A minibinder for a Granulicella peptidase domain

The site posed a problem of mixed chemistry. It placed nonpolar side chains, which favor burial, close to charged and polar ones, which are costly to take out of water unless they find a partner. A binder had to accommodate both on one small surface.

The target was a peptidase M15C domain-containing protein from Granulicella aggregans: MDPRSETALSSVCPEFATKVRAASDALNADGTFILVVSGLRSADEQNALYAQGRTTTGKIVTNAKAGQSMHNYGLAADIVPYTTGNSGQVNWNASTPQFQHMVAAMKAQGLEWGGDWKGSLGDFDHFQLTELPASPSIAMRTDYGAGPADLSAIWDKATTGAYAV

The starting design was a 75-residue minibinder: MKKFLFVDLPKDMTKEEIEKKLEEAVKKSDNLLFSADSIELALILFNIALENPDYSKYSIQIKGYTVILSKNKPQ

All the structures and binding effects here came from computation rather than measurement. Each candidate made two changes to the current lead, the best design up to that point, and was compared with it. Changed residues always belong to the binder, and the partners they touch belong to the target.

Candidate 1 combined Phe4→Tyr and Leu50→Arg. Phe4, in a loop near the binder's N-terminus, lay against the target's Asp44, Glu45 and Ala48. Leu50, in the second helix, touched Arg4 and Leu35 and made a backbone hydrogen bond to Arg4. Owing to these changes, the complex was predicted to weaken. No reliable binding arrangement emerged. Placing a positive charge beside the target's Arg4 may have hurt, although the added hydroxyl at position 4 could also have contributed.

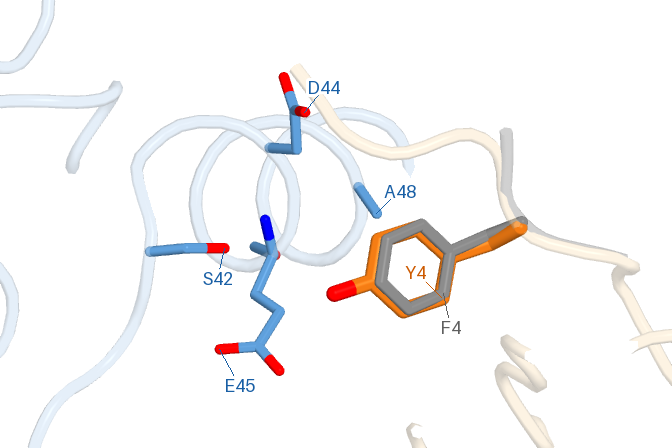
Phe4→Tyr, laid onto the earlier design's pose near the target's Asp44, Glu45 and Ala48, with the old side chain gray, the new one orange and target residues blue. These views use one predicted model apiece and draw its polar contacts as dashes; only those that persist from model to model count as bonds in the text.

Candidate 2 tried Lys2→Leu and Phe46→Ile. Lys2, in the opening loop, touched the target's Asp44 and hydrogen-bonded to it through the backbone, while Phe46, in the second helix, covered Leu35 and Val37. Under these changes, the modelled interface became weaker. The binder's placement was uncertain. Removing a positive charge near an aspartate and shrinking a nonpolar contact were both plausible costs.

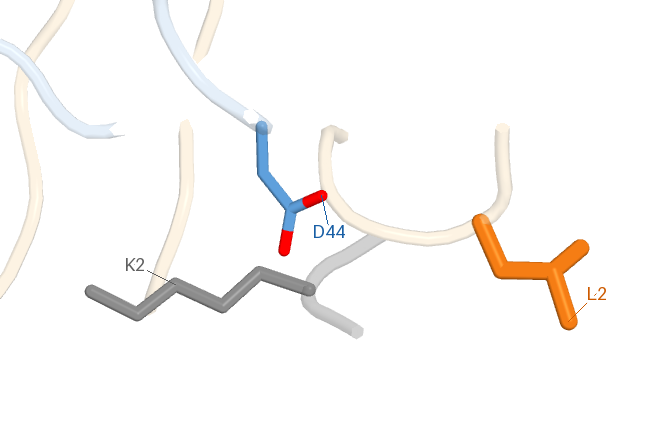
Lys2→Leu, laid onto the earlier design's pose, with the target's Asp44.

Candidate 3 carried Leu50→Gln and Tyr55→Trp. Leu50 rested on the target's Arg4 and Leu35, whereas Tyr55, in a loop, had no lasting partner. Introducing the pair lowered the binder's predicted affinity. There was no dependable structure to inspect, but glutamine's polar amide may have been a poor replacement for leucine's hydrocarbon surface.

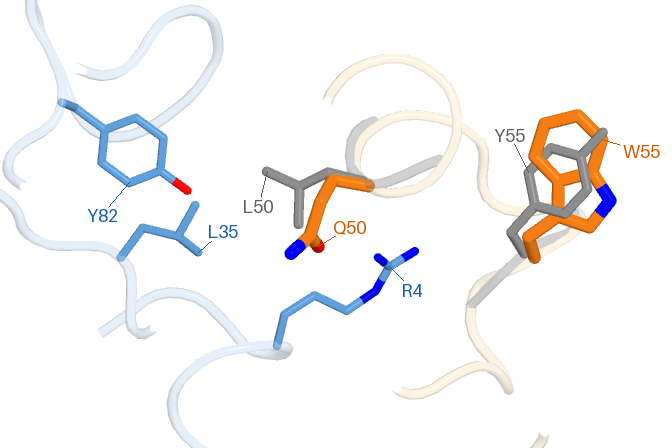
Leu50→Gln and Tyr55→Trp, laid onto the earlier design's pose, with the target's Arg4, Leu35 and Tyr82.

Candidate 4 made two changes in the second helix, Leu43→Trp and Leu50→Asp. Leu43 touched the target's Trp92, and Leu50 touched Arg4 and Leu35. Our calculations indicated that the pair disfavored complex formation. Again the binding arrangement was unresolved. Aspartate could in principle pair with Arg4, but it offered little nonpolar surface, and tryptophan may have been too bulky. The starting design remained the current lead.

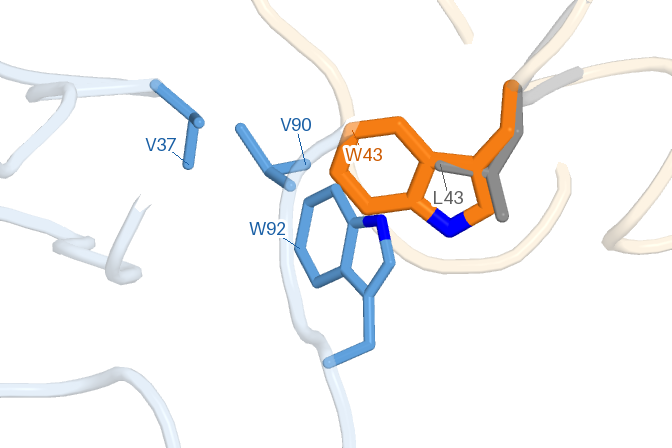
Leu43→Trp, laid onto the earlier design's pose, with the target's Val37, Val90 and Trp92.

Candidate 5 paired Leu50→Phe with Ile62→Leu. Leu50 lay against the target's Arg4 and Leu35. Ile62, in the third strand, touched Val37 and Trp92, with a backbone-to-backbone hydrogen bond to Val37 and another backbone bond to Ser38. With these changes, predicted binding came out far stronger than for the current lead, and both were carried forward. Phe50 rested on Pro3 and Arg4, and Leu62 kept the Val37 and Trp92 contacts but lost the Ser38 bond. Elsewhere, the binder's Ile39 reached Trp92 and its Gln61 gained a hydrogen bond to Arg41. A flat ring suits the sides of proline and arginine, and leucine's different branching may have let the strand settle better, but neither change could be credited alone.

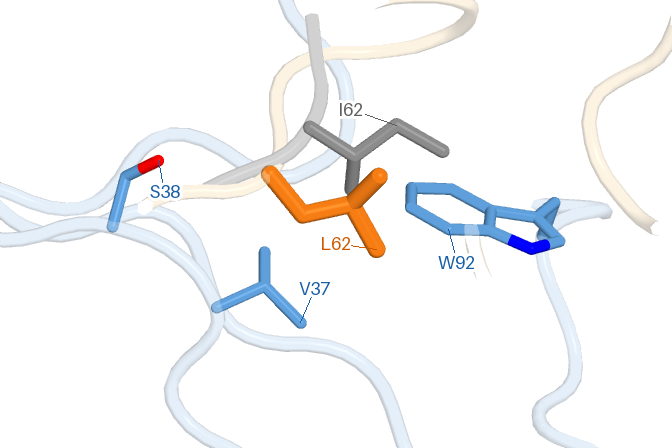
Ile62→Leu with the target's Val37, Ser38 and Trp92.

Candidate 6 brought Leu62→Met and Ser70→Asn. Leu62 lay against the target's Val37 and Trp92, and Ser70, in the fourth strand, touched and hydrogen-bonded to Glu45. Under these changes, computed binding was worse. Asn70 preserved the Glu45 contacts. Met62 kept the backbone bond and the Trp92 contact but no longer nestled against Val37, and the binder's Gln61 lost its bond to Arg41. Unbranched methionine perhaps filled this space less snugly.

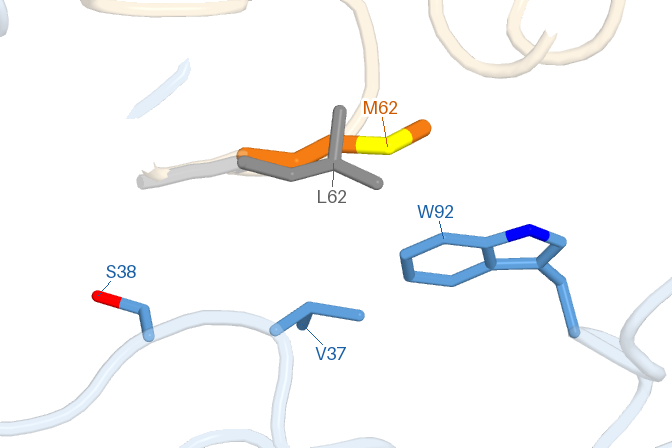
Leu62→Met with the target's Val37, Ser38 and Trp92.

Candidate 7 altered the third strand with Ser59→Pro and Lys63→Tyr. Ser59 only grazed the target's Glu45. In the current lead, Lys63 ran along Leu49 and Val61 and formed salt bridges with Asp78, Asp123 and Asp125. Owing to this pair, the complex was predicted to weaken greatly. Tyr63 kept the nonpolar contacts and hydrogen-bonded to Val61's backbone, but the salt bridges vanished. Pro59 had no regular partner, and the binder's Gln61 lost its bond to Arg41 and its Thr66 drew back from Gln52. Leaving clustered aspartates without a countercharge was probably costly, though proline could also have distorted the strand.

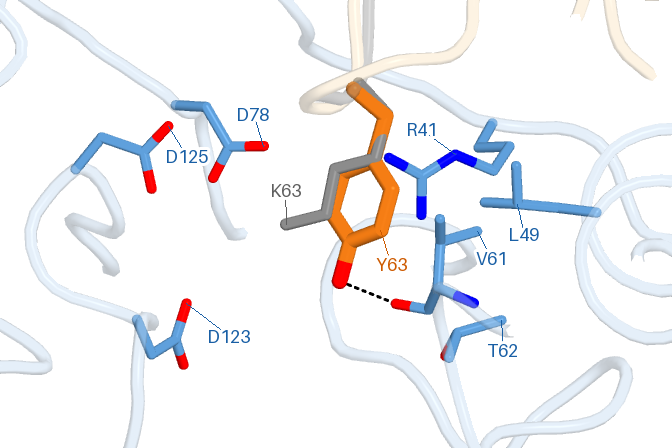
Lys63→Tyr with the target's Leu49, Val61, Asp78, Asp123 and Asp125.

Candidate 8 joined Lys63→Asn to Lys73→Leu. Lys63 reached past the target's Leu49 and Val61 to the aspartate cluster, while Lys73, in the final loop, made no persistent contact. Under these changes, the predicted interface became weaker. Asn63 touched only Leu49, and Leu73 stayed out of the interface. This pointed toward position 63, where asparagine lacked both lysine's reach and its charge.

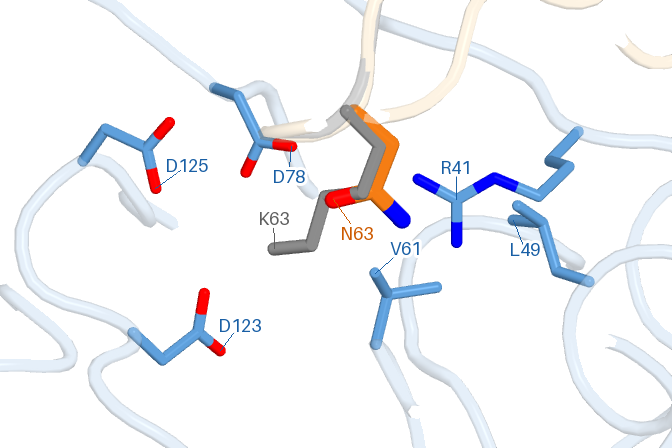
Lys63→Asn with the target's Leu49, Val61, Asp78, Asp123 and Asp125.

Candidate 9 tested Phe4→Leu and Leu62→Tyr. Phe4 covered the target's Asp44, Glu45 and Ala48, and Leu62 met Val37 and Trp92. Introducing these changes sharply lowered the computed affinity. The binder could not be placed with confidence. Leucine may have covered less of the target's helix, or tyrosine may have forced a large, polar-tipped ring into a nonpolar space.

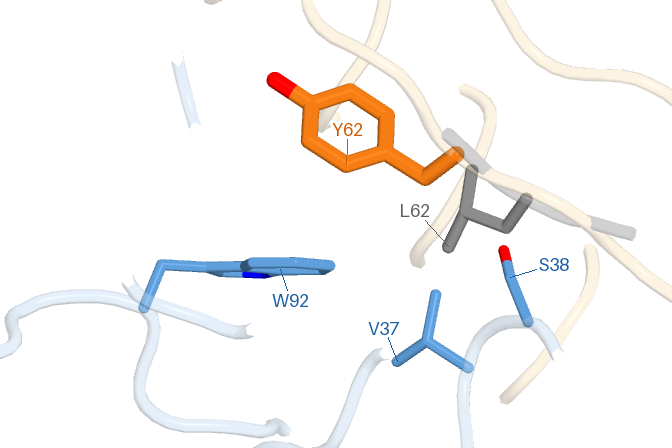
Leu62→Tyr with the target's Val37, Ser38 and Trp92.

Candidate 10 combined Lys63→Trp with Tyr65→Gln. Lys63 made the salt bridges to the target's aspartates, and Tyr65, in the following loop, leaned on Lys59. Our calculations indicated that these changes strongly disfavored complex formation. Trp63 touched Arg41, Leu49 and His71 but made no salt bridges, Gln65 lost hold of the target, and the binder's Gln61 lost its bond to Arg41. The larger ring apparently did not make up for what was given away.

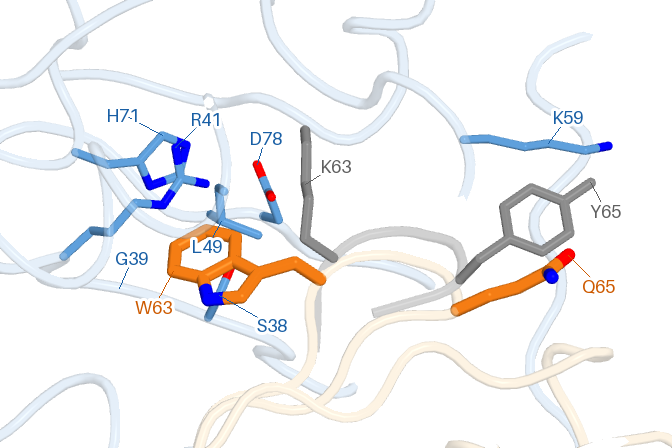
Lys63→Trp and Tyr65→Gln with the target's Arg41, Leu49, Lys59, His71 and Asp78.

Candidate 11 enlarged two side chains, with Phe4→Trp and Leu62→Phe. Phe4 lay over the target's Asp44, Glu45 and Ala48, and Leu62 against Val37 and Trp92. With this pair, modelled binding came out weaker than for the current lead. Both new residues kept the same partners, and Phe62 even restored the backbone bond to Ser38. The contacts did not explain the loss, and crowding was only a guess.

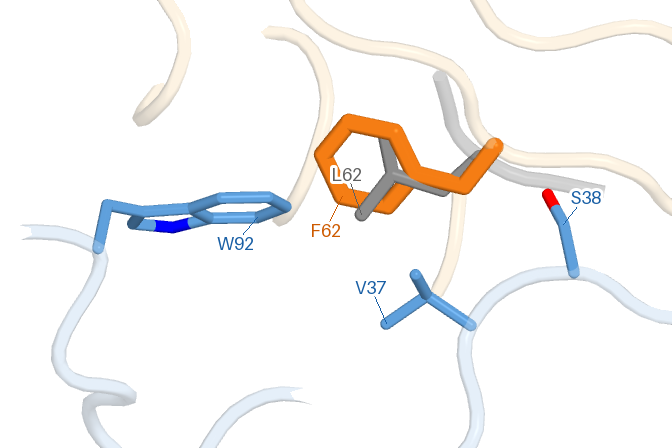
Leu62→Phe with the target's Val37, Ser38 and Trp92.

Candidate 12 carried Phe50→Lys and Lys63→Met. Phe50 rested on the target's Pro3 and Arg4, while Lys63 spanned Leu49, Val61 and the aspartates. Under these changes, predicted binding was far worse. Lys50 touched only Arg4, and Met63 only Leu49. Methionine is long and flexible like lysine but uncharged, so the result fitted a need for charge at position 63. Swapping a ring for a cation beside the target's Arg4 may have added to the loss.

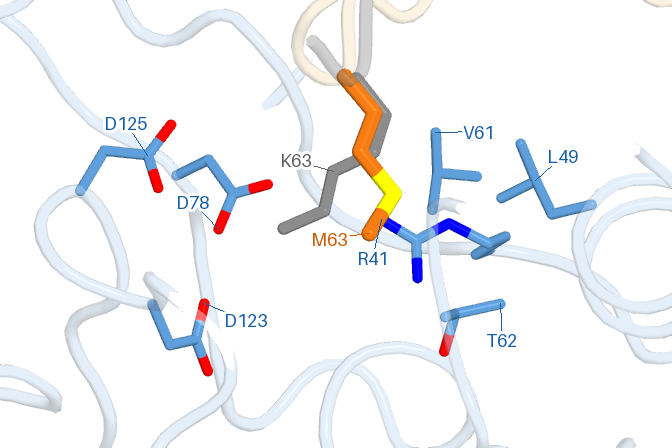
Lys63→Met with the target's Leu49, Val61, Asp78, Asp123 and Asp125.

Candidate 13 tried Met1→Arg and Ser70→Tyr. Met1, at the binder's N-terminus, just brushed the target's Asp44, and Ser70 hydrogen-bonded to Glu45. Owing to these changes, the modelled complex weakened greatly. No trustworthy arrangement was found. Tyrosine retained a hydroxyl but carried it on a long, rigid ring, which may not have fitted where serine did.

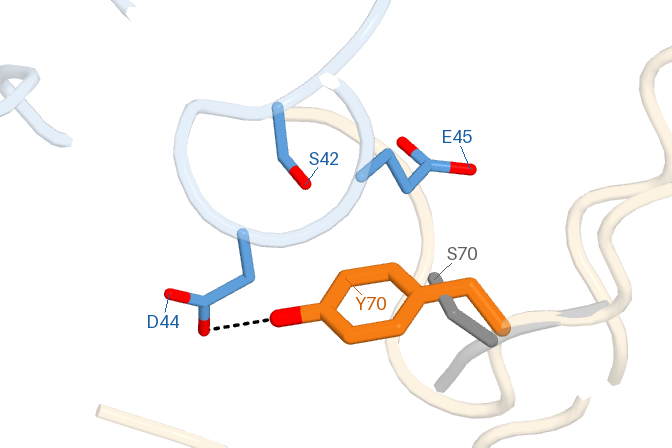
Ser70→Tyr with the target's Ser42, Asp44 and Glu45.

Candidate 14 paired Leu43→Phe with Pro74→Ser. Leu43, in the second helix, by now touched the target's Val90, and Pro74, near the binder's C-terminus, had no consistent partner. Under these changes, the predicted interface became far stronger, and both passed into the current lead. Phe43 reached Leu35 as well as Val90, while Ser74 made no stable contact. A ring spanning these nonpolar side chains was the likelier cause, although it was never tested alone. Tryptophan here had shown no such benefit, but it was larger and had come with Leu50→Asp in the starting design.

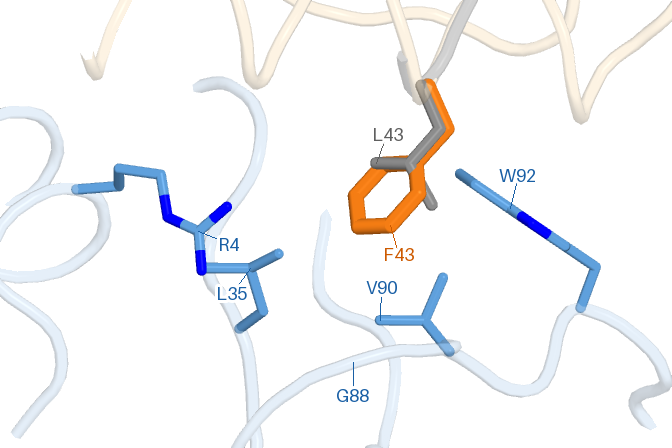
Leu43→Phe with the target's Leu35, Val90 and Trp92.

Candidate 15 made the changes Phe6→Tyr and Asn47→Asp. Phe6, in the first strand, touched the target's Ala48 and Thr56, and Asn47, in the second helix, hydrogen-bonded to Arg4. Introducing them left the predicted affinity about the same, and neither was kept. Tyr6 held its contacts and added a hydrogen bond to Ala48's backbone, while Asp47 formed a salt bridge with Arg4. The new interactions may only have repaid the cost of taking those groups out of water.

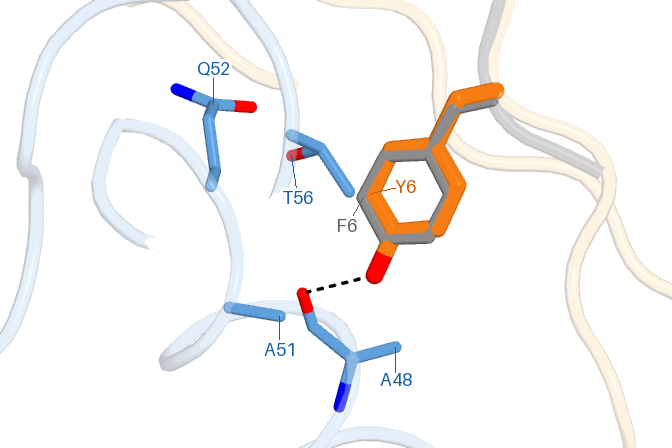
Phe6→Tyr with the target's Ala48, Ala51, Gln52 and Thr56.

Candidate 16 combined Phe6→Tyr with Leu69→Ile. Phe6 lay on the target's Ala48 and Thr56, whereas Leu69, in the fourth strand, had no regular contact. Our calculations indicated that the pair was roughly neutral toward complex formation. Tyr6 again bonded to Ala48's backbone, Ile69 stayed clear of the target, and the binder's Ser70 sat less closely against Glu45. The hydroxyl seemed to be tolerated without bringing a clear gain.

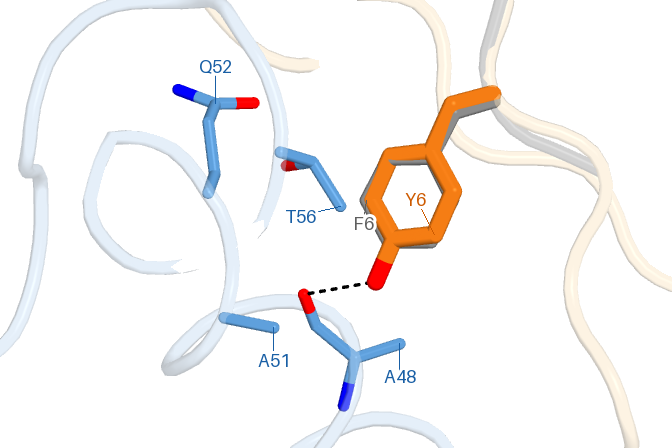
Phe6→Tyr beside the target's Ala48, Ala51, Gln52 and Thr56.

Candidate 17 brought Asp8→Asn and Asp37→Glu. Asp8, in the first strand, hydrogen-bonded to the target's Thr57, and Asp37, in a loop, only skimmed Lys59. With these changes, computed binding came out about equal to that of the current lead. Neither new residue held a contact, though the binder's Ser35 came to rest on Gln52. The lost interactions were probably minor, or were offset by that new one.

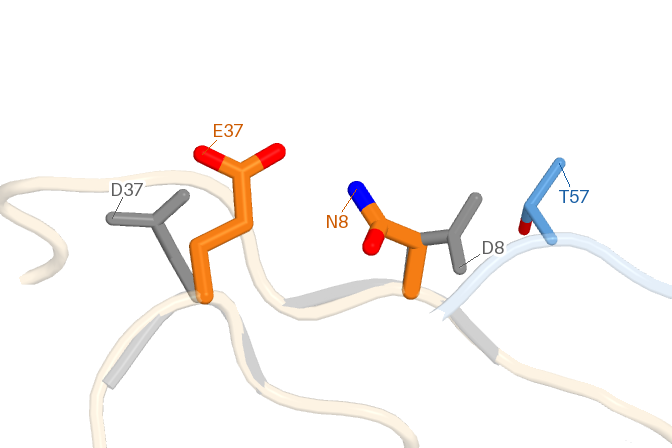
Asp8→Asn and Asp37→Glu with the target's Thr57.

Candidate 18 joined Phe6→Tyr to Tyr65→Arg. Phe6 touched the target's Ala48 and Thr56, and Tyr65 leaned on Lys59. Under these changes, predicted binding was essentially unaffected, and the current lead stayed in place. Tyr6 made its usual bond to Ala48's backbone. Arg65 put a positive charge near Lys59, and the binder's Lys63 lost contact with Leu49 and Val61. The contacts did not explain why this cost so little, though water may have screened the like charges.

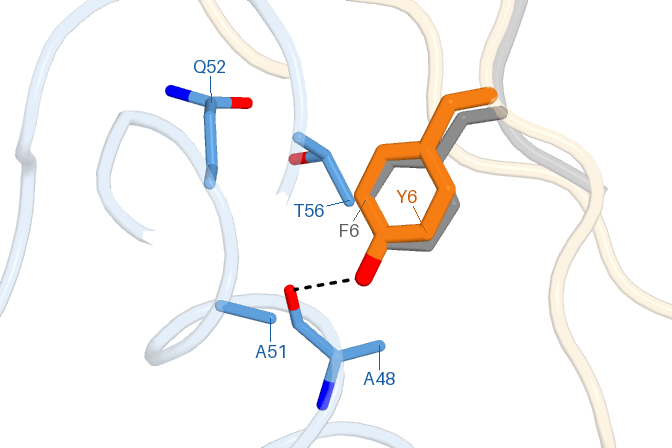
Phe6→Tyr near the target's Ala48, Ala51, Gln52 and Thr56.

The best design overall was candidate 14, carrying Leu43→Phe, Leu50→Phe, Ile62→Leu and Pro74→Ser. Its interface was modelled with confidence, and its predicted binding was far better than that of the starting design.

Its sequence was: MKKFLFVDLPKDMTKEEIEKKLEEAVKKSDNLLFSADSIELAFILFNIAFENPDYSKYSIQLKGYTVILSKNKSQ

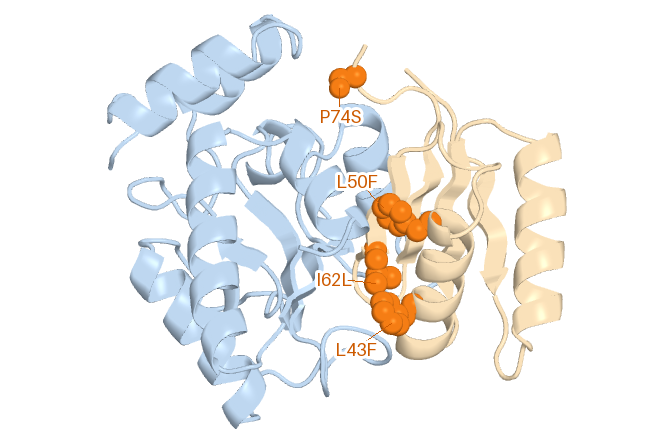
The whole final complex, with the target pale blue, the binder pale orange and the side chains that differ from the start as orange spheres.

What did this target want from a binder? The predictions favored nonpolar side chains of the right size along the binder's second helix: Ile39 against the target's Trp92, Phe43 across Leu35 and Val90, Phe46 against Arg4 and Val37, and Phe50 against Arg4 and Thr7. On the third strand, they favored leucine at position 62, fitting against the target's Val37 and Trp92 while its backbone paired with Val37. Beside it they favored a long, positively charged side chain, Lys63, reaching the target's Asp78, Asp123 and Asp125.

Around that core, the best model placed the binder's Gln61 in hydrogen bonds with the target's Ser38, Leu40, Arg41 and Glu45. The binder's Thr66 bonded to Gln52 and its small Ser70 to Glu45, while its Phe4, Phe6 and Ile68 covered the target helix bearing Ala48 and Leu49.

The predictions argued against removing the charge at binder position 63, putting polar or charged residues at 50, using methionine or a ring at 62, enlarging Ser70 or replacing Phe4, although each of those changes came with a second one. Candidates altered at positions 6, 8, 37 and 47 were predicted to bind about as well as the current lead, so an extra hydrogen bond or salt bridge was not in itself a reason to expect tighter binding.